The target is a pentatricopeptide repeat-containing protein from the flowering plant group Pentapetalae, and the sequence used here may be just one domain of it. Its binding site is made up of several helices and their adjoining loops.

Target sequence: MLTFGKKKLIGGVEKLFSDLIKEGLQPDTRAYTELIGAYLKVDRIDKAMETYELMKASGCIPDELTLTIMIRNLESAGRDELSAIIKNDCAQYLDYPNKFLNEVARKYVSS

The binder is a 113-residue nanobody (VHH), starting from: EVQLVESGGGVVQPGGSLRLSCVASRIDYIIDQAAWYRQTPGNQRDWLATITRKGRAFYADSVKGRFTVSRDNAKNTVYLQMNSLRPEDTALYYCRDFNHDYWGQGTLVTVSS

Backbone model:
């Protein structure tokens, strides 16, 4: 769907996000997750982590989609130390964190 | 347009308590995931606490153990119970529903002797 021009689109997503904040709008979980995903697709792990921390600091609660893309992309990039941070957060944010983590690990192994 | 309206602010002594309330401006609007923030002059709004529709609560480290966010879905109201108040808690307090991005007027809390 939006795979063409990923690097070109990252600048557009950043500006759209910045404009929302400047207008006093509160980005929701989907908006943060899209920005995080865009950074991960262009291997900007530092920006993905920064955006994740901004999401939490703004009071926006990560959901299963956010946590899944973070864990899988960080582990795929060999950043298990960062993935562990995300896994520790699952207990804070999810009703059934162990079930979720088992499901994420199973899909990672089978793929 | 729906606005969330804050109330319950006032002047209290250090160590005191206040309970803030957050209601919707329209009776037909059900508050979803909501959060409390505060702001002092010249500073950004700081996040304090978030409560989901099901009542699960999350807190900033700065208020964990002193503040409690809760909701009464029968009254469509979100609360912030603030205990052990300190002078640095003096601020304008806001609530927001994550489905609405506009800030209300807030409710002023002043903690002073």
């Amino acid at each position: 769907m939006l795979t063409f021009g990923k690097k070109k689109l990252i600048g557009g997503v950043e500006k759209l996000f910045s404009d929302l904040i400047k207008e006093g709008l509160q980005p929701d979980t989907r908006a943060y997750t899209e920005l995080i995903g865009a950074y991960l697709k262009v291997d900007r792990i530092d920006k993905a982590m920064e955006t994740y921390e901004l999401m939490k600091a703004s009071g926006c609660i990560p959901d299963e989609l956010t946590l899944t893309i973070m864990i899988r992309n960080l582990e795929s990039a060999g950043r298990d130390e960062l993935s562990a941070i995300i896994k520790n957060d699952c207990a804070q944010y999810l009703d059934y964190p162990n079930k979720f983590l088992n499901e994420v690990a199973r899909k990672y192994v089978s793929s | 347009e729906v606005q969330l309206v804050e109330s319950g602010g006032g002047v209290v002594q250090p160590g005191g308590s206040l309970r803030l309330s957050c209601v919707a401006s329209r009776i037909d609007y059900i508050i979803d995931q909501a959060a409390w923030y505060r702001q002092t002059p010249g500073n950004q709004r700081d996040w304090l606490a978030t409560i989901t529709r099901k009542g699960r609560a999350f807190y900033a480290d700065s208020v964990k153990g002193r503040f409690t966010v809760s909701r009464d879905n029968a009254k469509n109201t979100v609360y912030l119970q603030m205990n052990s108040l300190r002078p640095e808690d003096t601020a304008l307090y806001y609530c927001r529903d994550f489905n609405h991005d506009y800030w209300g007027q807030g409710t002023l809390v002043t903690v002073s002797s």

Residues are numbered sequentially along each chain, not by an antibody scheme. All structures and binding outcomes here are computed, not measured in the lab.

In the starting design, which is the first reference, binder Gln33, Tyr37, Trp47, Thr50, Phe58 and Phe98 gather around the target stretch from Ala57 to Ile61. Binder Arg56 reaches target Ala91 to Asp95, while binder Arg96 and Asp101 touch target Gln26 and Leu25, respectively. Each variant is built on and compared with the reference, meaning the best design so far.

## Variant 1: R96F

For the R96F variant, we'd expect binding to be weaker than the reference's. Binder Arg96, in CDR3, rests against target Gln26, and with phenylalanine there the nanobody cannot be placed reliably. A rigid, nonpolar ring may be a poor neighbour for this polar loop residue.

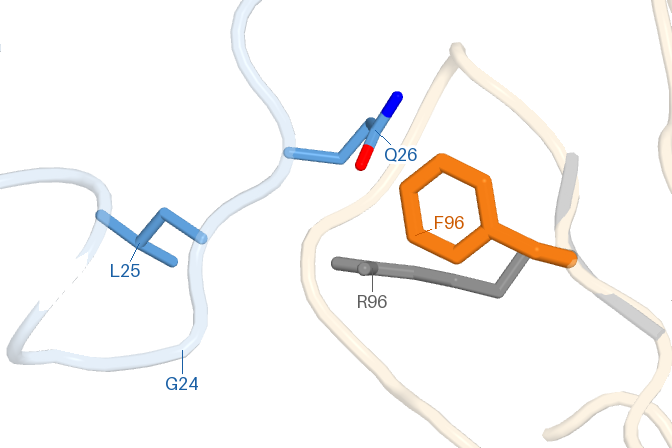
R96F is overlaid on the reference pose near target Leu25 and Gln26, with the old side chain gray, the new one orange and target residues blue. In every panel, a dashed line is a polar contact in that particular model; the text goes by what most predictions agree on, which may be fewer bonds.

## Variant 2: T50M

Think of T50M as a predicted downgrade to binding. Binder Thr50, in CDR2, hydrogen-bonds to the backbone of target Gly59 and lies against Ile61. The variant has no dependable pose, plausibly because methionine lacks the hydroxyl for that bond and needs more room.

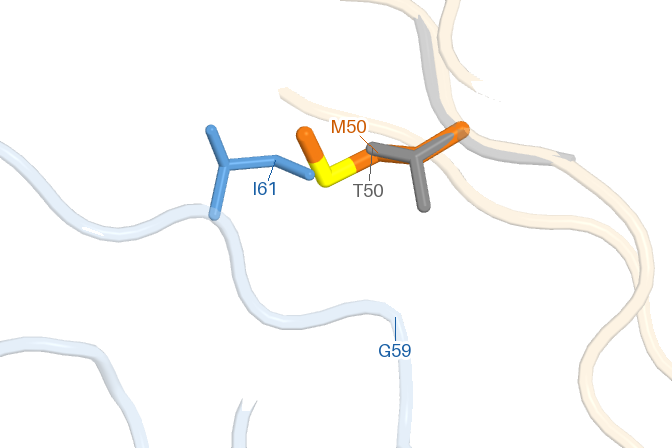
T50M is overlaid on the reference pose beside target Gly59 and Ile61.

## Variant 3: R96D

The binder with R96D is expected to bind less avidly than the reference. Aspartate shortens the side chain facing target Gln26 and reverses its charge, and the binding geometry becomes uncertain. Since phenylalanine also fares worse, arginine's reach or its hydrogen-bond donors may be what matters.

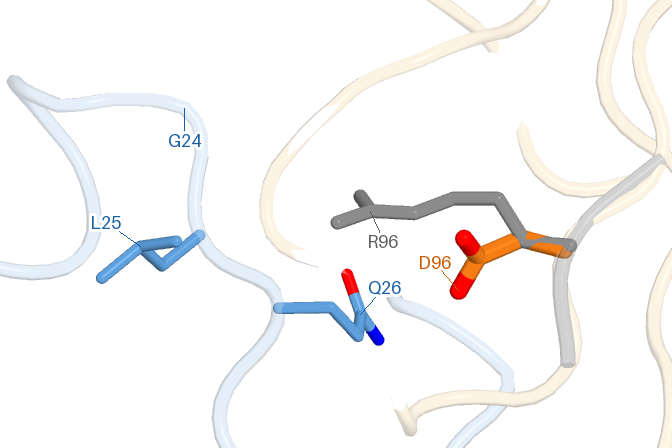
R96D is overlaid on the reference pose near target Gly24, Leu25 and Gln26.

## Variant 4: T50P, R56K, F58Y, F98Y

Grafting T50P, R56K, F58Y and F98Y onto the reference loosens its predicted grip. Proline removes the hydroxyl that bonds to target Gly59, and lysine replaces an arginine that bonds to the target backbone and pairs with Asp95. The tyrosines add hydroxyls to rings lying along target Gly59 to Ile61. No clear pose emerges, and the four effects cannot be separated.

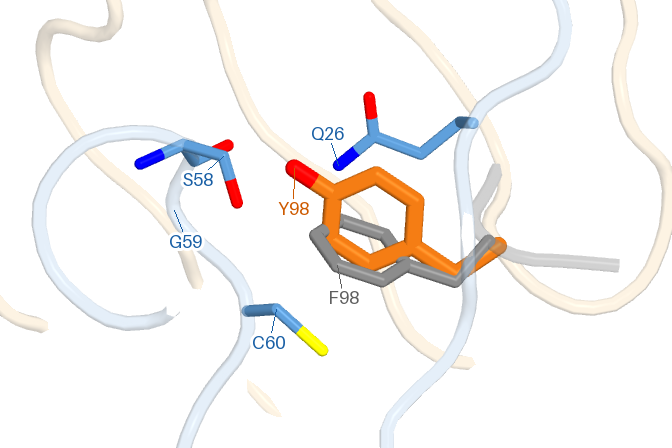
F98Y is overlaid on the reference pose near target Gln26, Gly59 and Cys60.

## Variant 5: F98L

The change under evaluation is F98L, and the result is a looser predicted binder than the reference. Binder Phe98, in CDR3, covers target Gly59 and Cys60. Leucine stays hydrophobic but may give up some packing with nothing in return, though the variant's placement is too uncertain to confirm this.

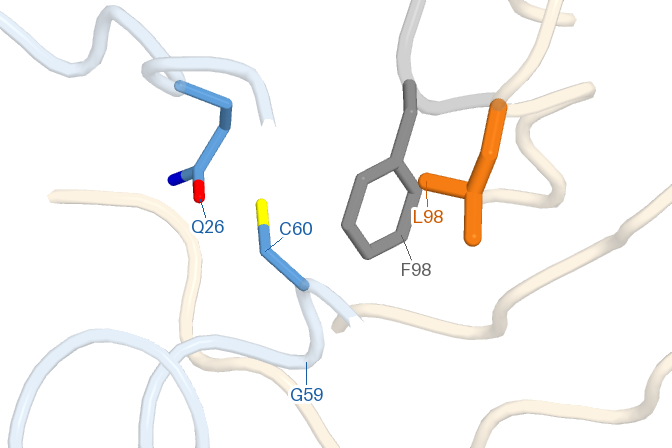
F98L is shown with target Gln26, Gly59 and Cys60.

## Variant 6: Q33F, R56I, R96Y, F98L

Relative to the reference, Q33F, R56I, R96Y and F98L together weaken the modelled association. Isoleucine cannot reproduce binder Arg56's salt bridge to target Asp95 or its bonds to the nearby backbone, and aromatic rings replace the polar residues touching target Ile61 and Gln26. With no reliable pose, and F98L already unfavorable alone, the cost of the other changes is unknown.

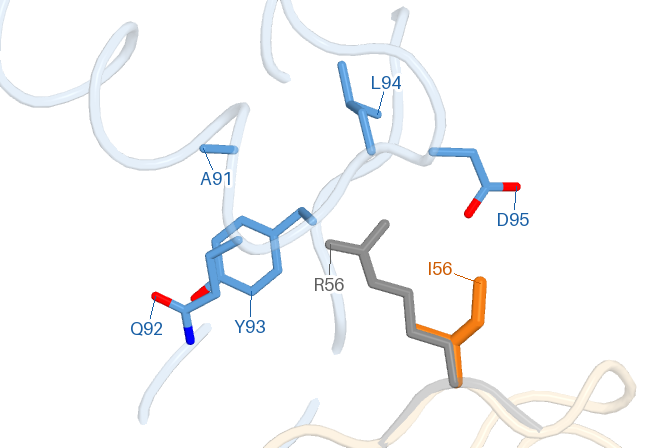
R56I is overlaid on the reference pose beside target Ala91 through Asp95.

## Variant 7: I31V, F98N

For the variant with I31V and F98N, we'd expect binding to be much stronger than the reference's. Where binder Phe98 offered only packing, Asn98 hydrogen-bonds to the backbone of target Gly59 and still touches Cys60. Its own backbone also bonds to target Thr29, including a link between the two main chains. Binder position 31, in CDR1, has no consistent contact before or after.

Elsewhere, binder Gln33 gains a bond to the backbone of target Ile61, the backbone of binder Arg45 bonds to target Gln26, and binder Lys54 meets target Asp95. Binder Arg56 loses its bonds to target Ala91 and Gln92. A small amide plausibly lets CDR3 settle against exposed loop backbone, although F98N is not tested apart from I31V. Both changes carry forward in the new reference.

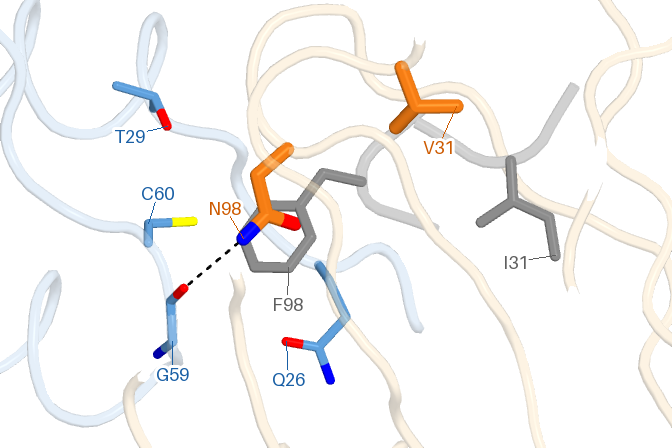
F98N and I31V are shown with target Gln26, Thr29, Gly59 and Cys60.

## Variant 8: T50I, K54Y, F58H, N99T

Think of T50I, K54Y, F58H and N99T as a large predicted downgrade. In the reference, binder Thr50 bonds to target Gly59, binder Asn99 to target Thr29 and Arg30, and binder Lys54 touches target Asp95. Histidine also makes the ring against target Ile61, Gln92 and Tyr93 smaller and more polar. Disturbing any of these could explain why the variant finds no convincing pose.

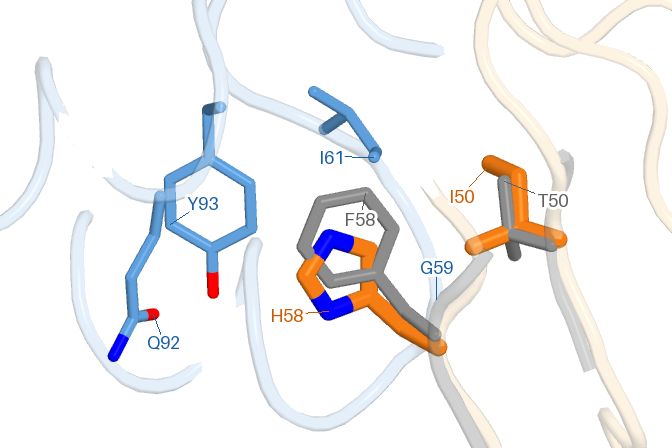
F58H and T50I are shown with target Gly59, Ile61, Gln92 and Tyr93.

## Variant 9: R53I, K54S, R56K, D101N

The binder with R53I, K54S, R56K and D101N is predicted to bind more avidly than the reference. In CDR2, Ser54 hydrogen-bonds to target Asp95, which lysine merely touched. Binder Lys56 bonds to the backbone of target Gln92 and Leu94, which the reference's arginine only grazes. Binder position 53 has no lasting contact either way.

In CDR3, Asn101 keeps the contact with target Asp28 while removing a negative charge close to it. Better hydrogen bonding and less repulsion may both help, but their shares are unknown. All four changes enter the reference.

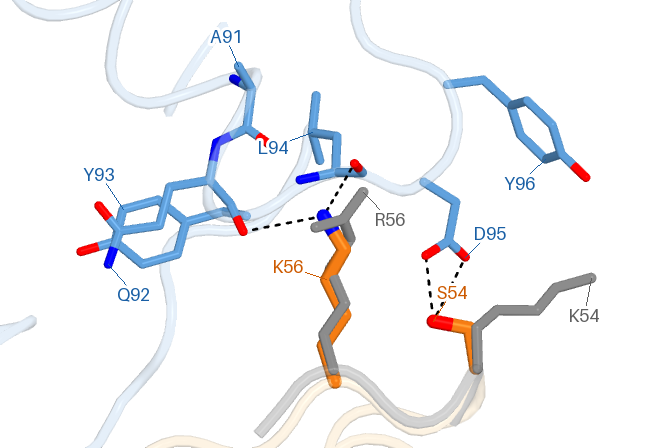
R56K and K54S are shown with target Ala91 through Tyr96.

## Variant 10: N98W

Grafting N98W onto the reference greatly loosens its predicted grip. Binder Asn98 ties target Thr29 and Gly59 together, whereas the tryptophan variant has no trustworthy placement. The bulky indole probably cannot fit while preserving those close hydrogen bonds.

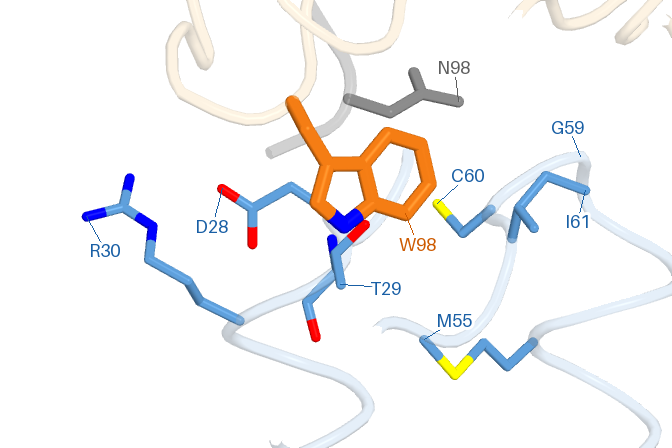
N98W is overlaid on the reference pose near target Thr29, Gly59 and Cys60.

## Variant 11: T52L

The change under evaluation is T52L, and the result is a tighter predicted binder than the reference. Binder Thr52, in CDR2, makes no persistent contact, but leucine reaches target Ile61. The longer nonpolar side chain likely extends the cover that binder Gln33, Thr50 and Phe58 already give this hydrophobic residue. T52L joins the reference.

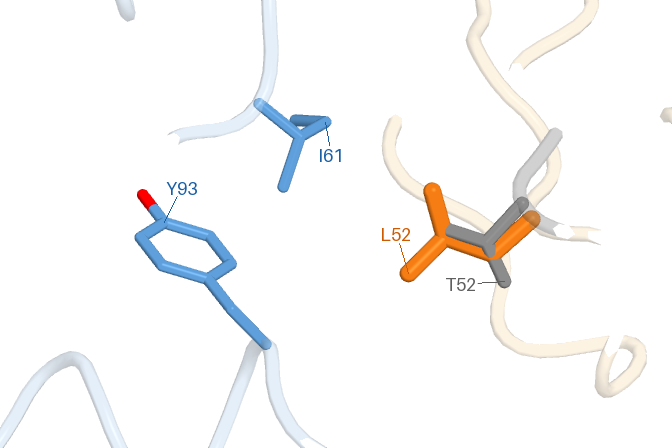
T52L is shown with target Ile61 and Tyr93.

## Variant 12: T50I

Relative to the reference, T50I sharply weakens the modelled association. Isoleucine keeps threonine's branched shape and might seem a natural partner for target Ile61, but its side chain cannot bond to the backbone of target Gly59. The pose becomes unreliable, as it did with methionine, suggesting that this position needs the hydroxyl, the small size, or both.

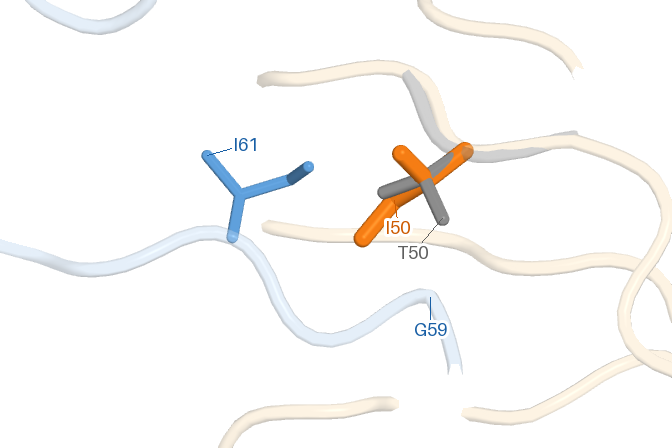
T50I is overlaid on the reference pose beside target Gly59 and Ile61.

## Variant 13: Q33W, T50N, K56T, F58I

For the variant with Q33W, T50N, K56T and F58I, we'd expect binding to be far weaker than the reference's. Binder Gln33, Thr50 and Phe58 all border target Ile61, so its surroundings are reshaped at once. Threonine is also probably too short to replace binder Lys56 against the backbone of target Ala91, Gln92 and Leu94. There is no settled pose to show which loss matters most.

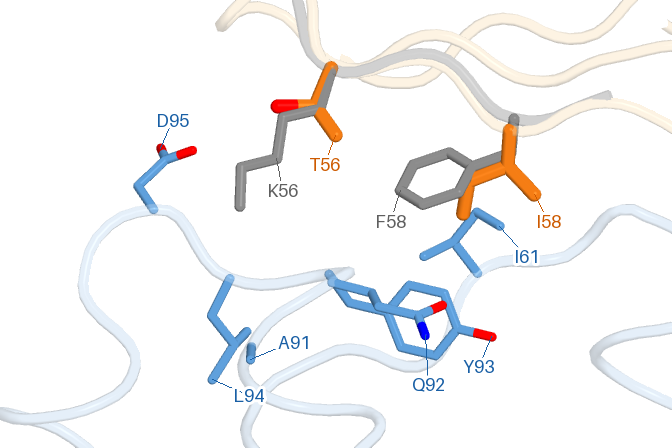
K56T and F58I are overlaid on the reference pose near target Ile61 and Ala91 through Asp95.

## Variant 14: S54H

Think of S54H as a roughly neutral change for predicted binding. Binder Ser54 hydrogen-bonds to target Asp95, while histidine only brushes it. That bond therefore seems to contribute little on its own. The reference keeps serine.

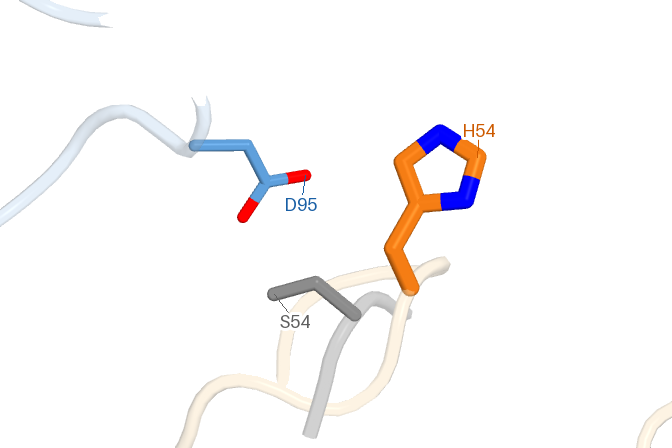
S54H is shown with target Asp95.

## Variant 15: V31I, L52K, N98Q, N101D

The binder with V31I, L52K, N98Q and N101D is expected to bind less avidly than the reference. Binder Lys52 trades leucine's contact with target Ile61 for a salt bridge to Asp95 and a bond to the backbone of Tyr93. Binder Gln98 keeps the bonds to target Thr29 and Gly59 but loses touch with Cys60. Binder Asp101 again puts like charge beside target Asp28, and binder position 31 still has no regular contact.

The new polar contacts apparently do not make up for lost packing and renewed repulsion, though no single change is isolated.

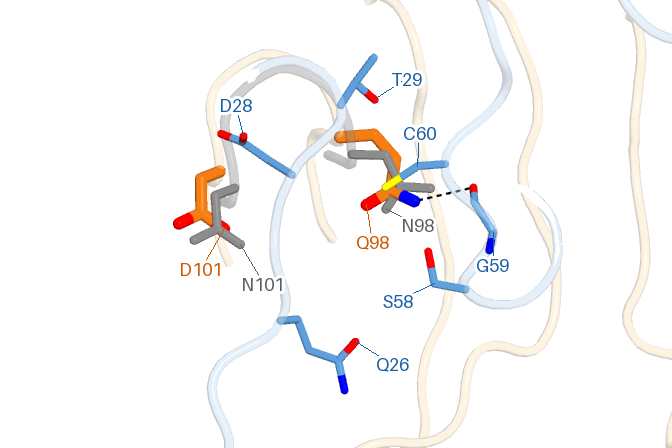
N98Q and N101D are shown with target Asp28, Thr29, Gly59 and Cys60.

## Variant 16: K56M, F58M, R96I, N98L

Grafting K56M, F58M, R96I and N98L onto the reference severely loosens its predicted grip. In the reference, binder Arg96 now bonds to the backbone of target Gln26 and Pro27, much as binder Lys56 and Asn98 do around target Gln92 and Gly59. Nonpolar side chains cannot make these bonds, and F58M also removes the ring against target Ile61 and Tyr93. Together these losses may account for the lack of a credible pose.

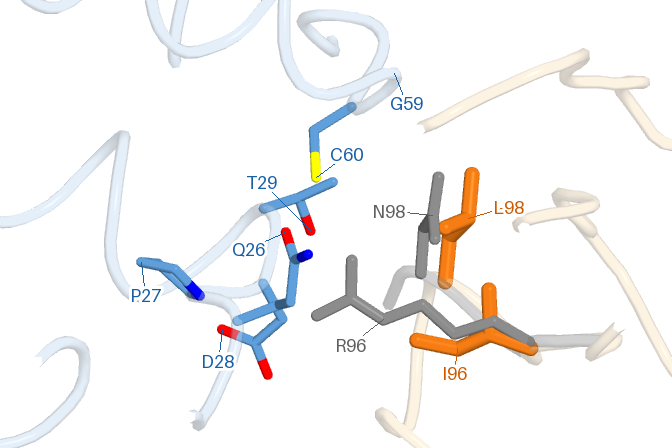
N98L and R96I are overlaid on the reference pose near target Gln26, Pro27, Thr29 and Gly59.

## Variant 17: Q33L, R96H

The changes under evaluation are Q33L and R96H, and the result is a much looser predicted binder than the reference. Leucine in CDR1 lacks the amide that bonds to the backbone of target Ile61, and histidine probably falls short of target Gln26 and Pro27. The variant cannot be positioned with confidence, and either change could be responsible.

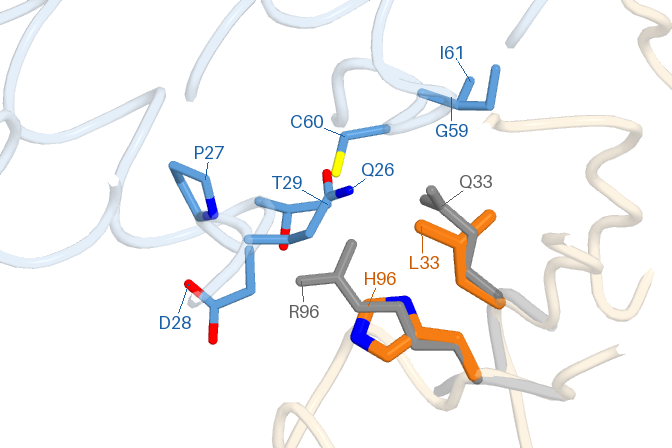
Q33L and R96H are overlaid on the reference pose near target Gln26, Pro27 and Ile61.

## Variant 18: S54F, K56E, N98S, N101T

Relative to the reference, S54F, K56E, N98S and N101T greatly weaken the modelled association. Glutamate cannot donate lysine's bonds to the target backbone and brings negative charge near target Asp95, while serine may not reach target Gly59. The other two changes alter the binder residues touching target Asp95 and Asp28. Without a dependable pose, these remain possible causes only.

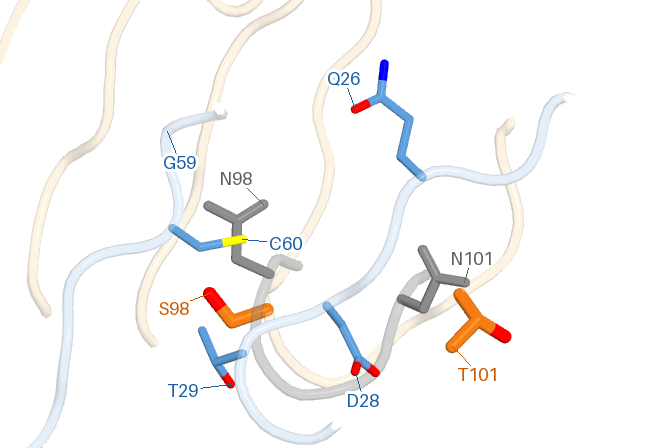
N98S and N101T are overlaid on the reference pose near target Asp28, Thr29 and Gly59.

## Variant 19: L52Y, N98Q

For the variant with L52Y and N98Q, we'd expect binding to be much weaker than the reference's. Tyrosine puts a larger side chain beside target Ile61, glutamine lengthens the amide at target Gly59 and Cys60, and no firm pose results. Binder Gln98 kept its hydrogen bonds in variant 15, so crowding by tyrosine is a reasonable suspicion, but neither change is tested alone.

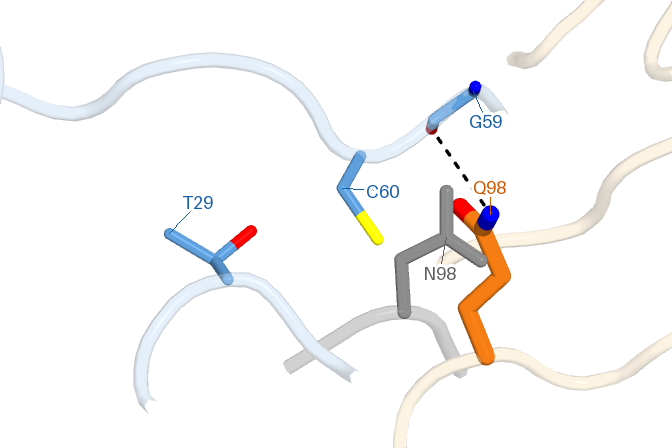
N98Q is shown with target Thr29, Gly59 and Cys60.

## The resulting design and what the target favors

The best design is variant 11, which carries I31V, T52L, R53I, K54S, R56K, F98N and D101N. It is predicted to bind far better than the start, and its interface is modelled with confidence.

Final sequence: EVQLVESGGGVVQPGGSLRLSCVASRIDYIVDQAAWYRQTPGNQRDWLATILISGKAFYADSVKGRFTVSRDNAKNTVYLQMNSLRPEDTALYYCRDNNHNYWGQGTLVTVSS

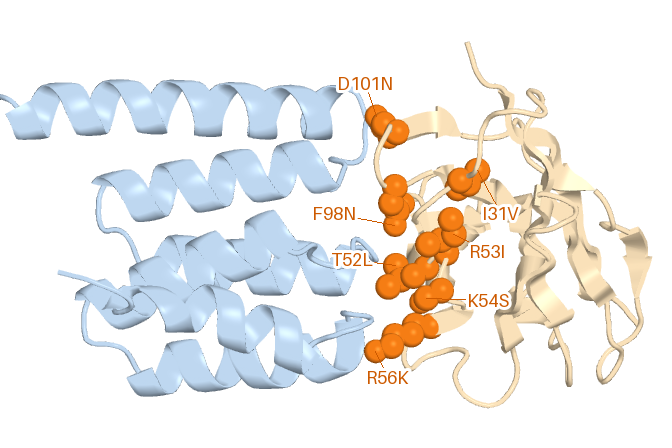
The whole final complex is shown with the target pale blue, the binder pale orange and the side chains that differ from the start as orange spheres.

The predictions favor a binder that hydrogen-bonds to this target's exposed backbone with side chains of well-matched length. At the centre, they favor binder Thr50 and Asn98 against target Gly59, with the main chain of Asn98 paired to target Thr29. Around these sit binder Gln33 at target Ile61, binder Arg96 at target Gln26 and Pro27, and binder Lys56 at target Ala91, Gln92 and Leu94. The evidence for Gln33 and Lys56 comes only from combined changes.

Hydrophobic packing is favored around target Ile61, where binder Leu52 helps on its own and binder Phe58 also reaches target Tyr93. A neutral amide at binder position 101 appears to suit target Asp28, and binder position 54 accepts serine or histidine. Binder framework residues Tyr37, Arg45, Trp47 and Trp103 also contact the target but are untested.

The predictions argue against larger nonpolar residues at binder position 50, bulky or hydrophobic ones at 98, and replacing the arginine at 96. More tentatively, they also disfavor acidic side chains near target Asp28 or Asp95.